# Reading a Nanobody Interface on a Bacterial Peptidyl-Prolyl Isomerase, One Substitution at a Time

The target is a bacterial peptidyl-prolyl cis-trans isomerase, possibly one domain of it: MVVPTTPAPTSMEVADLIKGTGTVLKTGDKFTAQYVLADYASHNDLQSSWSQGGFSATLSTGNLIAGWVKGLPGMKVGGRRELIIPPSLAYGAAGQSGIPGNDTLVFIVDLLKIG

The binder is a nanobody, numbered sequentially along its chain, and the first template is: QVQLVESGGGLVQAGGSLRLSCAASGRISNFDQMGWFRQAPGKERDIVAAIYTRDGRTYYADSVKGRFTISRDNAKNTVYLQMNSLKPEDTAVYYCNAKKFRFPPFPNEGSWGQGTQVTVSS

The structures and the binding outcomes here are all computed by a model; none is measured.

## 1. Tyr59 to Phe with Phe106 to Gly

Could you kindly advise me whether Tyr59 to Phe, combined with Phe106 to Gly, weakens or strengthens the grip of this binder on the target?

It is predicted to weaken it, so the template stays. In the template, Phe106, in the binder's CDR3, lies against the target's Phe55 and Leu64, and its backbone hydrogen-bonds to Tyr91. Tyr59, in CDR2, only grazes the target's Ala93 and Asn102. Neither new residue is placed with confidence. Glycine has no side chain to cover the greasy patch, which probably hurts, but the two substitutions are not separated.

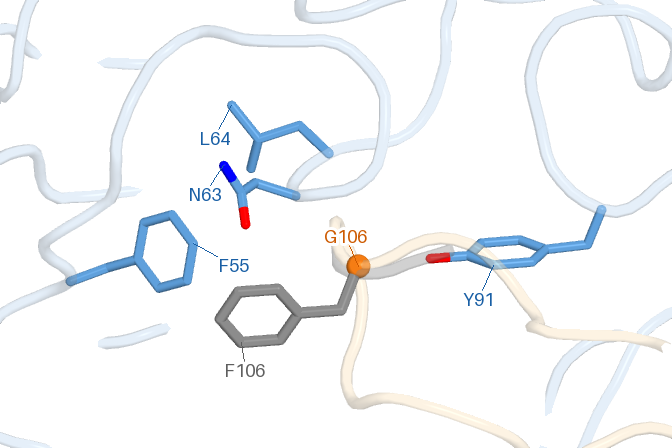
The binder's Phe106 to Gly, with the old side chain in gray, the new residue in orange and the target's Phe55, Asn63, Leu64 and Tyr91 in blue. Throughout, dashed lines are the polar contacts of just the one model drawn; the text follows the consensus of the predictions, so the two can differ.

## 2. Phe101 to Tyr with Phe103 to Arg

Is the pairing of Phe101 to Tyr and Phe103 to Arg something I'd regret ordering, binding-wise?

No, the model expects it to improve binding, and this mutant becomes the template. Both positions are in CDR3. Tyr101 keeps the packing that Phe101 has on the target's Gln96 and Ser97. Phe103 has only light contact with Gln47 and Tyr91; Arg103 also touches lightly, but reaches Tyr35, Ser48 and Phe55 as well. A charged side chain may suit the polar Gln47 and Ser48 better than a greasy ring does, though the pair arrives together and neither half can claim the gain.

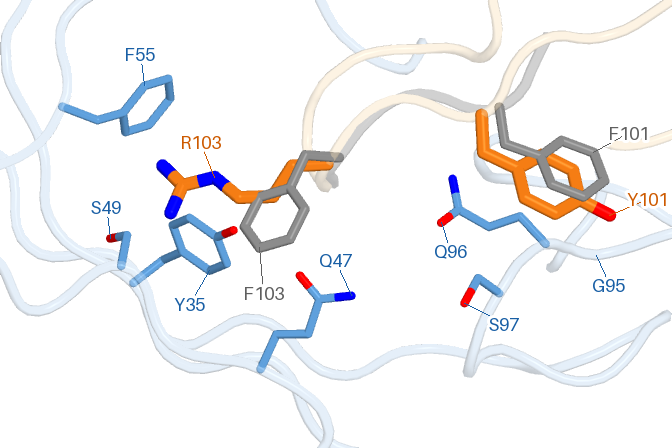
The binder's Phe101 to Tyr and Phe103 to Arg, near the target's Tyr35, Gln47, Ser49, Phe55, Gly95, Gln96 and Ser97.

## 3. Pro105 to Ile

Is binding impaired by Pro105 to Ile?

Yes, severely, according to the prediction, and the template is kept. Pro105 sits in the middle of CDR3, among the target's Tyr35, Phe55, Leu64, Trp68 and Phe107, and shares a backbone-to-backbone hydrogen bond with Ile65. The model cannot settle on a position for Ile105, so its contacts cannot be read. Isoleucine is greasy too, which suggests that a hydrophobic character alone does not satisfy this pocket.

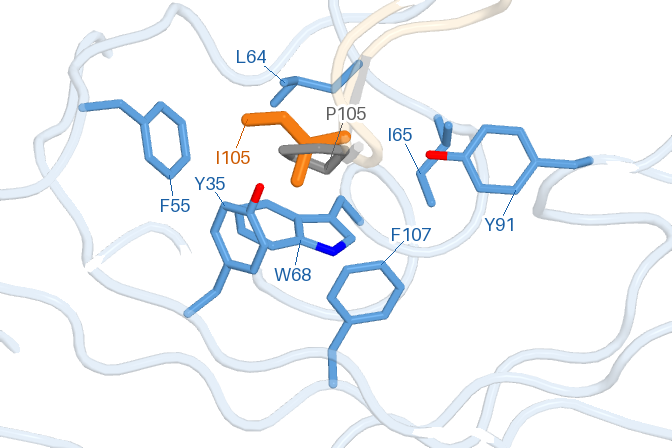
The binder's Pro105 to Ile, with the target's Tyr35, Phe55, Leu64, Ile65, Trp68, Tyr91 and Phe107.

## 4. Pro105 to Ala

Is the Pro105 to Ala variant a weaker or stronger partner for the target?

Much weaker, it appears from the model, and the template does not change. The same proline is at stake, with its aromatic and aliphatic neighbors and its backbone bond to the target's Ile65. Ala105 has no reliable placement either. Alanine is smaller than proline and likely leaves part of the pocket unfilled.

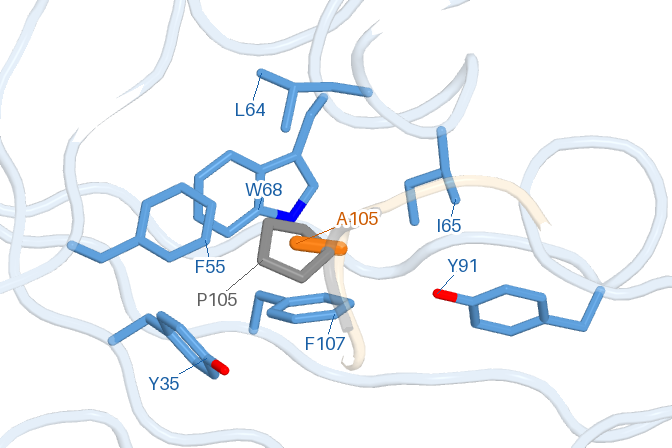
The binder's Pro105 to Ala, with the target's Tyr35, Phe55, Leu64, Ile65, Trp68, Tyr91 and Phe107.

## 5. Tyr59 to His, Arg102 to Asn, Pro105 to Leu and Asn108 to Val

Would you kindly tell me whether the variant carrying Tyr59 to His, Arg102 to Asn, Pro105 to Leu and Asn108 to Val is a gain or a loss for binding, in your view?

Seemingly a heavy loss, as modelled, so the template stands. Four contacts are put at risk together. In CDR2, Tyr59 packs on the target's Ala93. In CDR3, the backbone of Arg102 hydrogen-bonds to Gln96, Pro105 fills its pocket, and Asn108 rests on Tyr91 while hydrogen-bonding to Gln96. None of the replacements is confidently positioned. Valine cannot offer the side-chain hydrogen bonding that asparagine can, which may contribute, but the loss cannot be divided among the four.

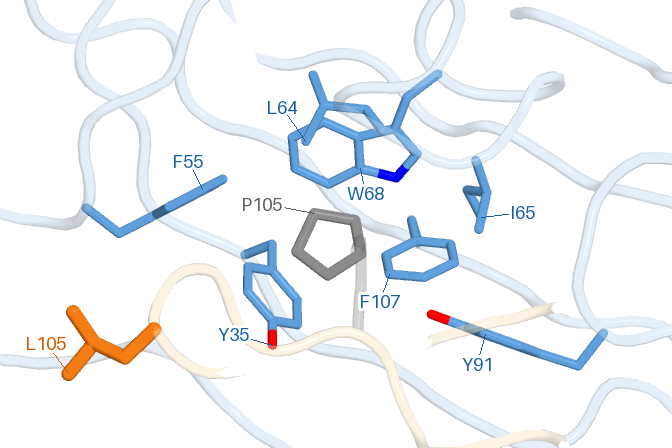
The binder's Pro105 to Leu, laid onto the earlier design's pose, with the target's Tyr35, Phe55, Leu64, Ile65, Trp68, Tyr91 and Phe107.

## 6. Tyr101 to Phe with Phe106 to Thr

Could you be kind and say whether, after Tyr101 to Phe and Phe106 to Thr, the binder attaches to the target better than before?

No, about as before, by the model's estimate, and the template is retained. Phe101 packs on the target's Gln96 and Ser97 just as Tyr101 does. Thr106 gives up the packing on Phe55 and Leu64 but keeps the backbone hydrogen bond to Tyr91. Meanwhile Pro105 gains packing on Ile65, and Pro107 on Gly62. These new contacts perhaps offset what the smaller threonine gives up.

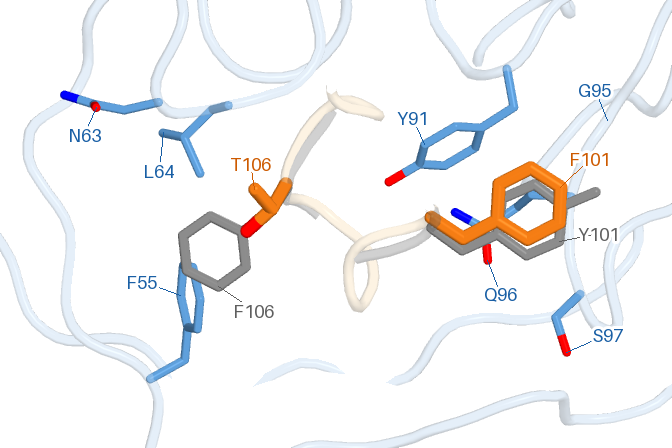
The binder's Tyr101 to Phe and Phe106 to Thr, near the target's Phe55, Asn63, Leu64, Tyr91, Gly95, Gln96 and Ser97.

## 7. Arg102 to Ile with Arg103 to Ile

Could you kindly advise me whether replacing both Arg102 and Arg103 with Ile weakens or strengthens the binder's grip on the target?

It weakens it greatly, in the model's view, and the template remains. Arg102 contributes a backbone hydrogen bond to the target's Gln96, while Arg103 lightly touches Tyr35, Gln47, Ser48, Phe55 and Tyr91. Neither isoleucine receives a dependable position. The substitutions remove two positive charges and put greasy side chains near polar target residues, a plausible reason for the loss. Which arginine matters more stays open.

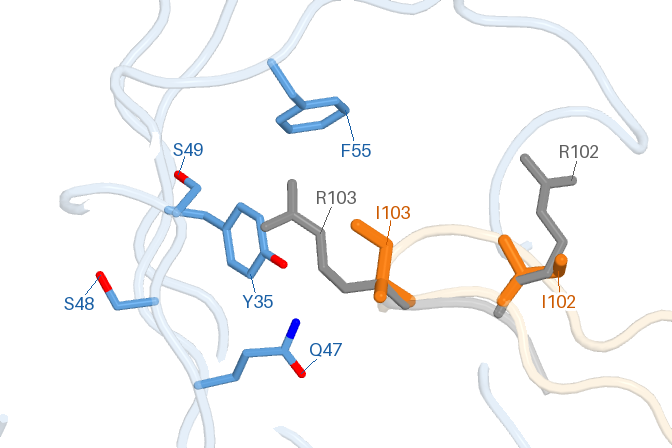
The binder's Arg102 to Ile and Arg103 to Ile, near the target's Tyr35, Gln47, Ser48, Ser49 and Phe55.

## 8. Arg103 to Lys with Asn108 to Ser

Is Arg103 to Lys, made together with Asn108 to Ser, something I'd regret ordering, binding-wise?

Not really; predicted binding is essentially unchanged, and the template carries on. Lys103 still brushes the target's Tyr35 and Gln47 but no longer reaches Ser48, Phe55 or Tyr91. Ser108 keeps the hydrogen bond to Gln96 and loses the packing on Tyr91. Elsewhere, the binder's Tyr101 picks up a hydrogen bond to Gln47. Both replacements preserve the basic chemistry, a positive charge at 103 and a small polar group at 108, which may be why little changes.

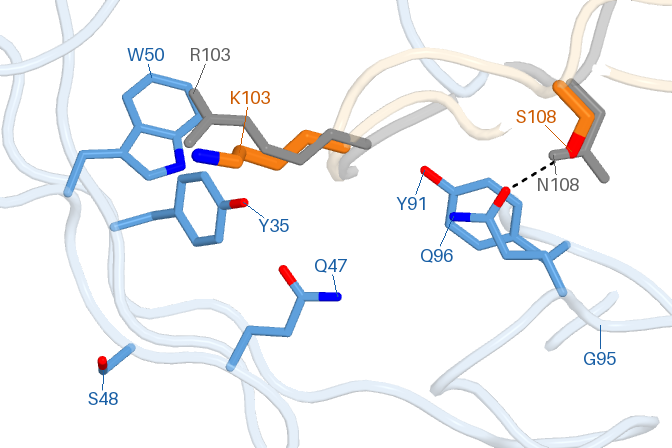
The binder's Arg103 to Lys and Asn108 to Ser, near the target's Tyr35, Gln47, Ser48, Trp50, Tyr91, Gly95 and Gln96.

## 9. Tyr52 to Leu with Pro104 to Phe

Is binding impaired by Tyr52 to Leu and Pro104 to Phe?

Yes, badly impaired, the model predicts, so the template is unaltered. Tyr52, in CDR2, uses its side chain to hydrogen-bond to the backbone of the target's Ala94. Pro104, in CDR3, packs on Leu37, Gln47, Tyr91 and Phe107, and its backbone hydrogen-bonds to Tyr35. Both new side chains are left without a trustworthy pose. Leucine cannot make tyrosine's side-chain hydrogen bond, and phenylalanine is much bulkier than proline; either could be to blame.

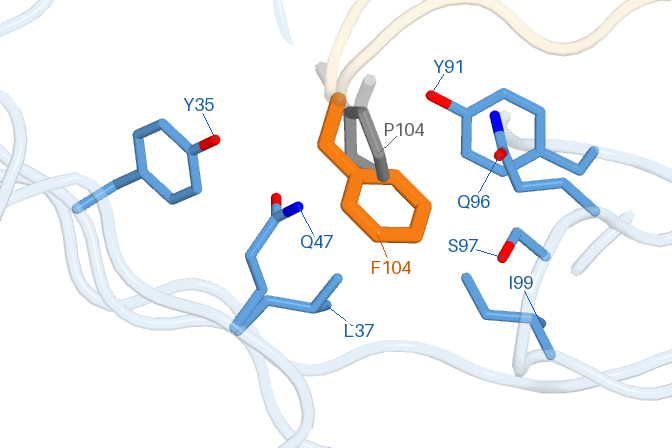
The binder's Pro104 to Phe, with the target's Tyr35, Leu37, Gln47, Tyr91, Gln96, Ser97 and Ile99.

## 10. Tyr101 to Leu with Asn108 to Gly

Is the variant with Tyr101 to Leu and Asn108 to Gly a weaker or stronger partner for the target?

Weaker, it appears from the computed result, and the template holds. Leu101 still packs on the target's Gln96 but no longer on Ser97. Gly108 is reduced to faint contact with Tyr91 and Gln96, losing the hydrogen bond. The binder's Tyr52 also loses its hydrogen bond to the backbone of Ala94. With no side chain at 108 and no aromatic ring at 101, the interface likely has less to hold on with.

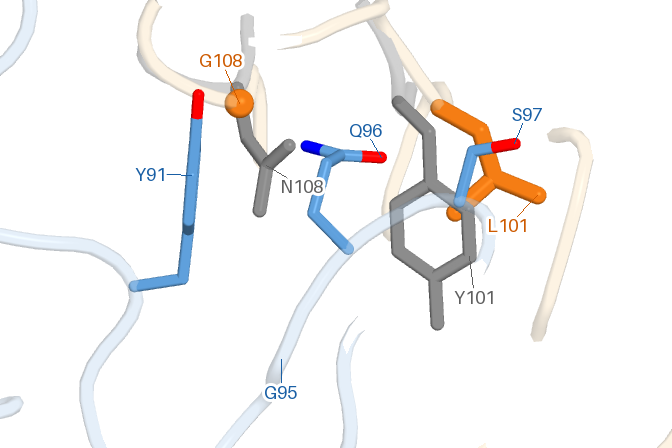
The binder's Tyr101 to Leu and Asn108 to Gly, near the target's Tyr91, Gly95, Gln96 and Ser97.

## 11. Tyr101 to Leu with Phe106 to Trp

Would you kindly tell me whether the mutant with Tyr101 to Leu and Phe106 to Trp is a gain or a loss for binding, in your view?

Seemingly a large loss, on the model's account, and the template is not replaced. At stake are Tyr101's packing on the target's Gln96 and Ser97, and Phe106's place against Phe55 and Leu64. Neither replacement can be located with confidence. Tryptophan is aromatic like phenylalanine but larger, and may be too big here; the accompanying leucine prevents a firm verdict.

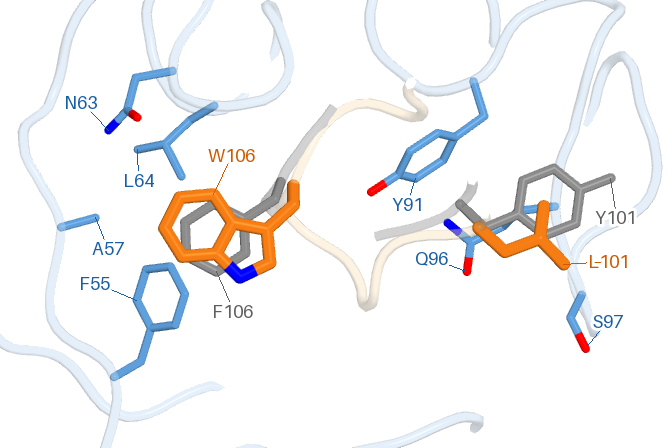
The binder's Tyr101 to Leu and Phe106 to Trp, near the target's Phe55, Ala57, Asn63, Leu64, Tyr91, Gln96 and Ser97.

## 12. Tyr101 to Leu with Pro107 to Ile

Could you be kind and say whether, after Tyr101 to Leu and Pro107 to Ile, the binder attaches to the target better than before?

No, it is expected to attach less well, and the template persists. Pro107, near the end of CDR3's contact stretch, packs on the target's Asn63 and Leu64, while Tyr101 covers Gln96 and Ser97. The modelled positions of both new residues are too uncertain to interpret. Isoleucine's extra bulk beside Asn63 may be unwelcome, but the contribution of Leu101 is not isolated.

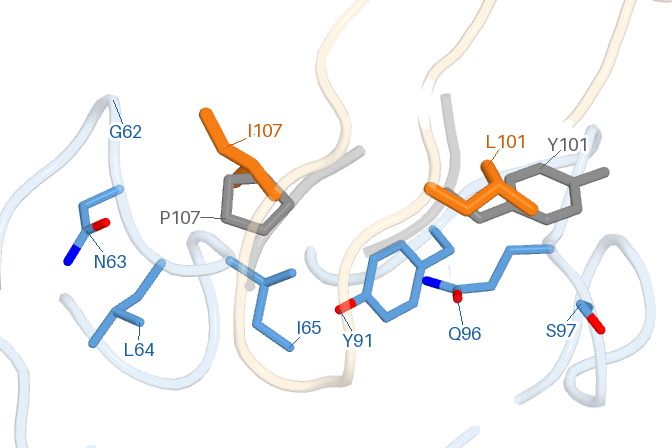
The binder's Tyr101 to Leu and Pro107 to Ile, near the target's Gly62, Asn63, Leu64, Ile65, Tyr91, Gln96 and Ser97.

## 13. Pro105 to Phe

Could you kindly advise me whether Pro105 to Phe weakens or strengthens the grip of this binder on the target?

It weakens it sharply, by prediction, leaving the template in place. The pocket around Pro105 is rich in aromatic residues, namely the target's Tyr35, Phe55, Trp68 and Phe107, so an aromatic newcomer might look at home. Yet Phe105 finds no well-defined position. Its ring is considerably larger than proline's and probably does not fit the same space.

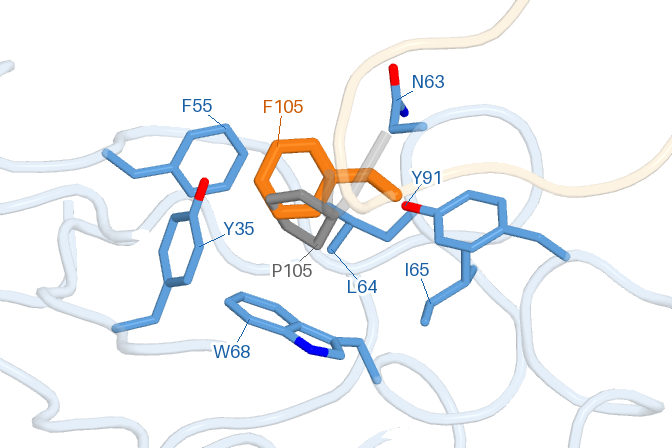
The binder's Pro105 to Phe, with the target's Tyr35, Phe55, Asn63, Leu64, Ile65, Trp68 and Tyr91.

## 14. Pro107 to Ala

Is Pro107 to Ala something I'd regret ordering, binding-wise?

No, it is predicted to improve binding, and this mutant is the new template. Ala107 keeps the packing on the target's Leu64 and exchanges its packing on Asn63 for a backbone-to-backbone hydrogen bond with that residue. Next door, Phe106 gains packing on Ala57 and Asn63. There are costs: the framework residue Ile47 loses its contact with Ala94, and Pro105 its packing on Leu64. The smaller side chain perhaps lets this part of the loop settle more favorably. As a lone substitution, it owns the result.

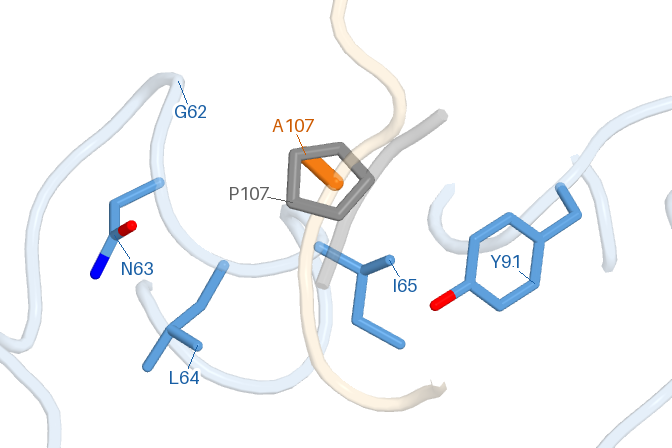
The binder's Pro107 to Ala, with the target's Gly62, Asn63, Leu64, Ile65 and Tyr91.

## 15. Tyr52 to Ser with Pro105 to Ala

Is binding impaired by Tyr52 to Ser and Pro105 to Ala?

Yes, strongly impaired according to the model, and the template survives. Tyr52's side-chain hydrogen bond to the backbone of the target's Ala94 is at risk, as is Pro105's packing on Tyr35, Phe55, Trp68 and Phe107. Neither new residue has a clear pose. Pro105 to Ala alone is already predicted to be very damaging in an earlier template, so it could account for much of this; what Ser52 adds is unknown.

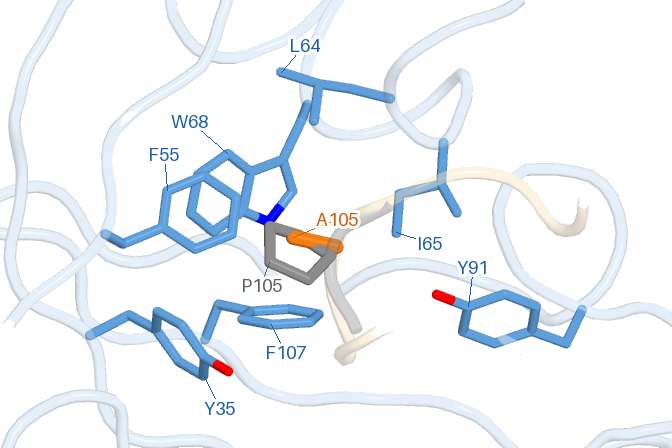
The binder's Pro105 to Ala, with the target's Tyr35, Phe55, Leu64, Ile65, Trp68, Tyr91 and Phe107.

## 16. Tyr101 to Trp, Phe106 to Tyr, Asn108 to Asp and Gly110 to Asp

Is the variant with Tyr101 to Trp, Phe106 to Tyr, Asn108 to Asp and Gly110 to Asp a weaker or stronger partner for the target?

Stronger, it appears from the prediction, and it takes over as the template. Trp101 packs on the target's Gln96 and Ser97, as Tyr101 does. Tyr106 keeps Phe55, Asn63, Leu64 and the backbone hydrogen bond to Tyr91, losing only Ala57. Asp108 retains both the packing on Tyr91 and the hydrogen bond to Gln96. Position 110 has no steady target contact before or after. The listed contacts therefore do not explain the gain, and it belongs to the four substitutions jointly.

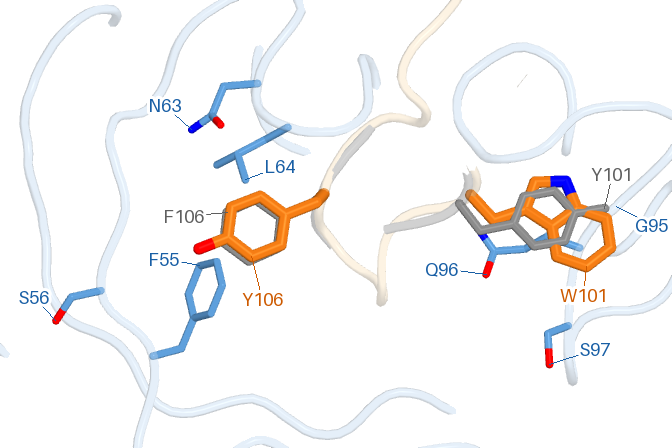
The binder's Tyr101 to Trp and Phe106 to Tyr, near the target's Phe55, Ser56, Asn63, Leu64, Gly95, Gln96 and Ser97.

## The resulting design

This last template is the best design overall, predicted to bind far better than the starting nanobody, with moderate confidence in its modelled interface: QVQLVESGGGLVQAGGSLRLSCAASGRISNFDQMGWFRQAPGKERDIVAAIYTRDGRTYYADSVKGRFTISRDNAKNTVYLQMNSLKPEDTAVYYCNAKKWRRPPYADEDSWGQGTQVTVSS

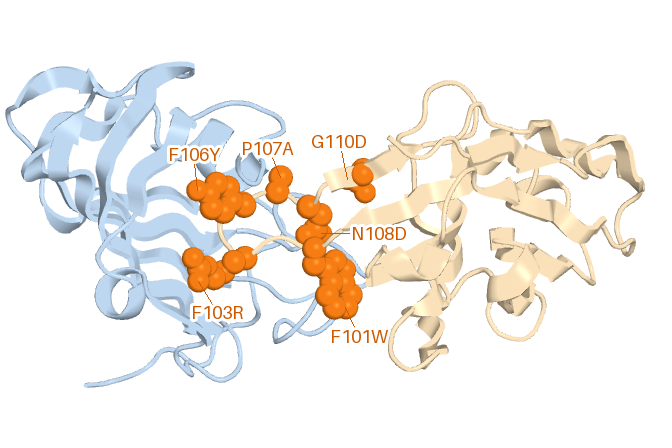
The whole final complex, with the target in pale blue, the binder in pale orange and the side chains that differ from the start as orange spheres.

## What this target wants from a binder

The predictions favor a CDR3 that does most of the work. Position 105 gives the clearest lesson: keep proline. Alanine, isoleucine and phenylalanine each fail badly alone, and leucine fails in company, so neither a smaller nor a larger greasy residue substitutes for it. Proline also looks advisable at 104, though phenylalanine is tried there only alongside a change at Tyr52.

At 101, an aromatic side chain suits Gln96 and Ser97: phenylalanine, tyrosine and tryptophan all appear in favorable or neutral mutants, while leucine appears only in losing ones, always with a partner. At 106, phenylalanine or tyrosine covers Phe55 and Leu64; threonine is tolerated in one combination, while glycine and tryptophan occur in losing pairs.

Position 103 seems to favor a positive charge, with lysine roughly matching arginine in a paired test. Arg102 is best kept, since its replacements occur only in losing combinations. At 107, small alanine beats proline outright, and bulky isoleucine is a doubtful choice. At 108, a small polar or acidic side chain that can hydrogen-bond to Gln96 is favored over glycine or valine, again with the evidence shared among substitutions.

In CDR2, retaining Tyr52 and Tyr59 is the cautious course, because every mutant that changes either one loses, though never in isolation.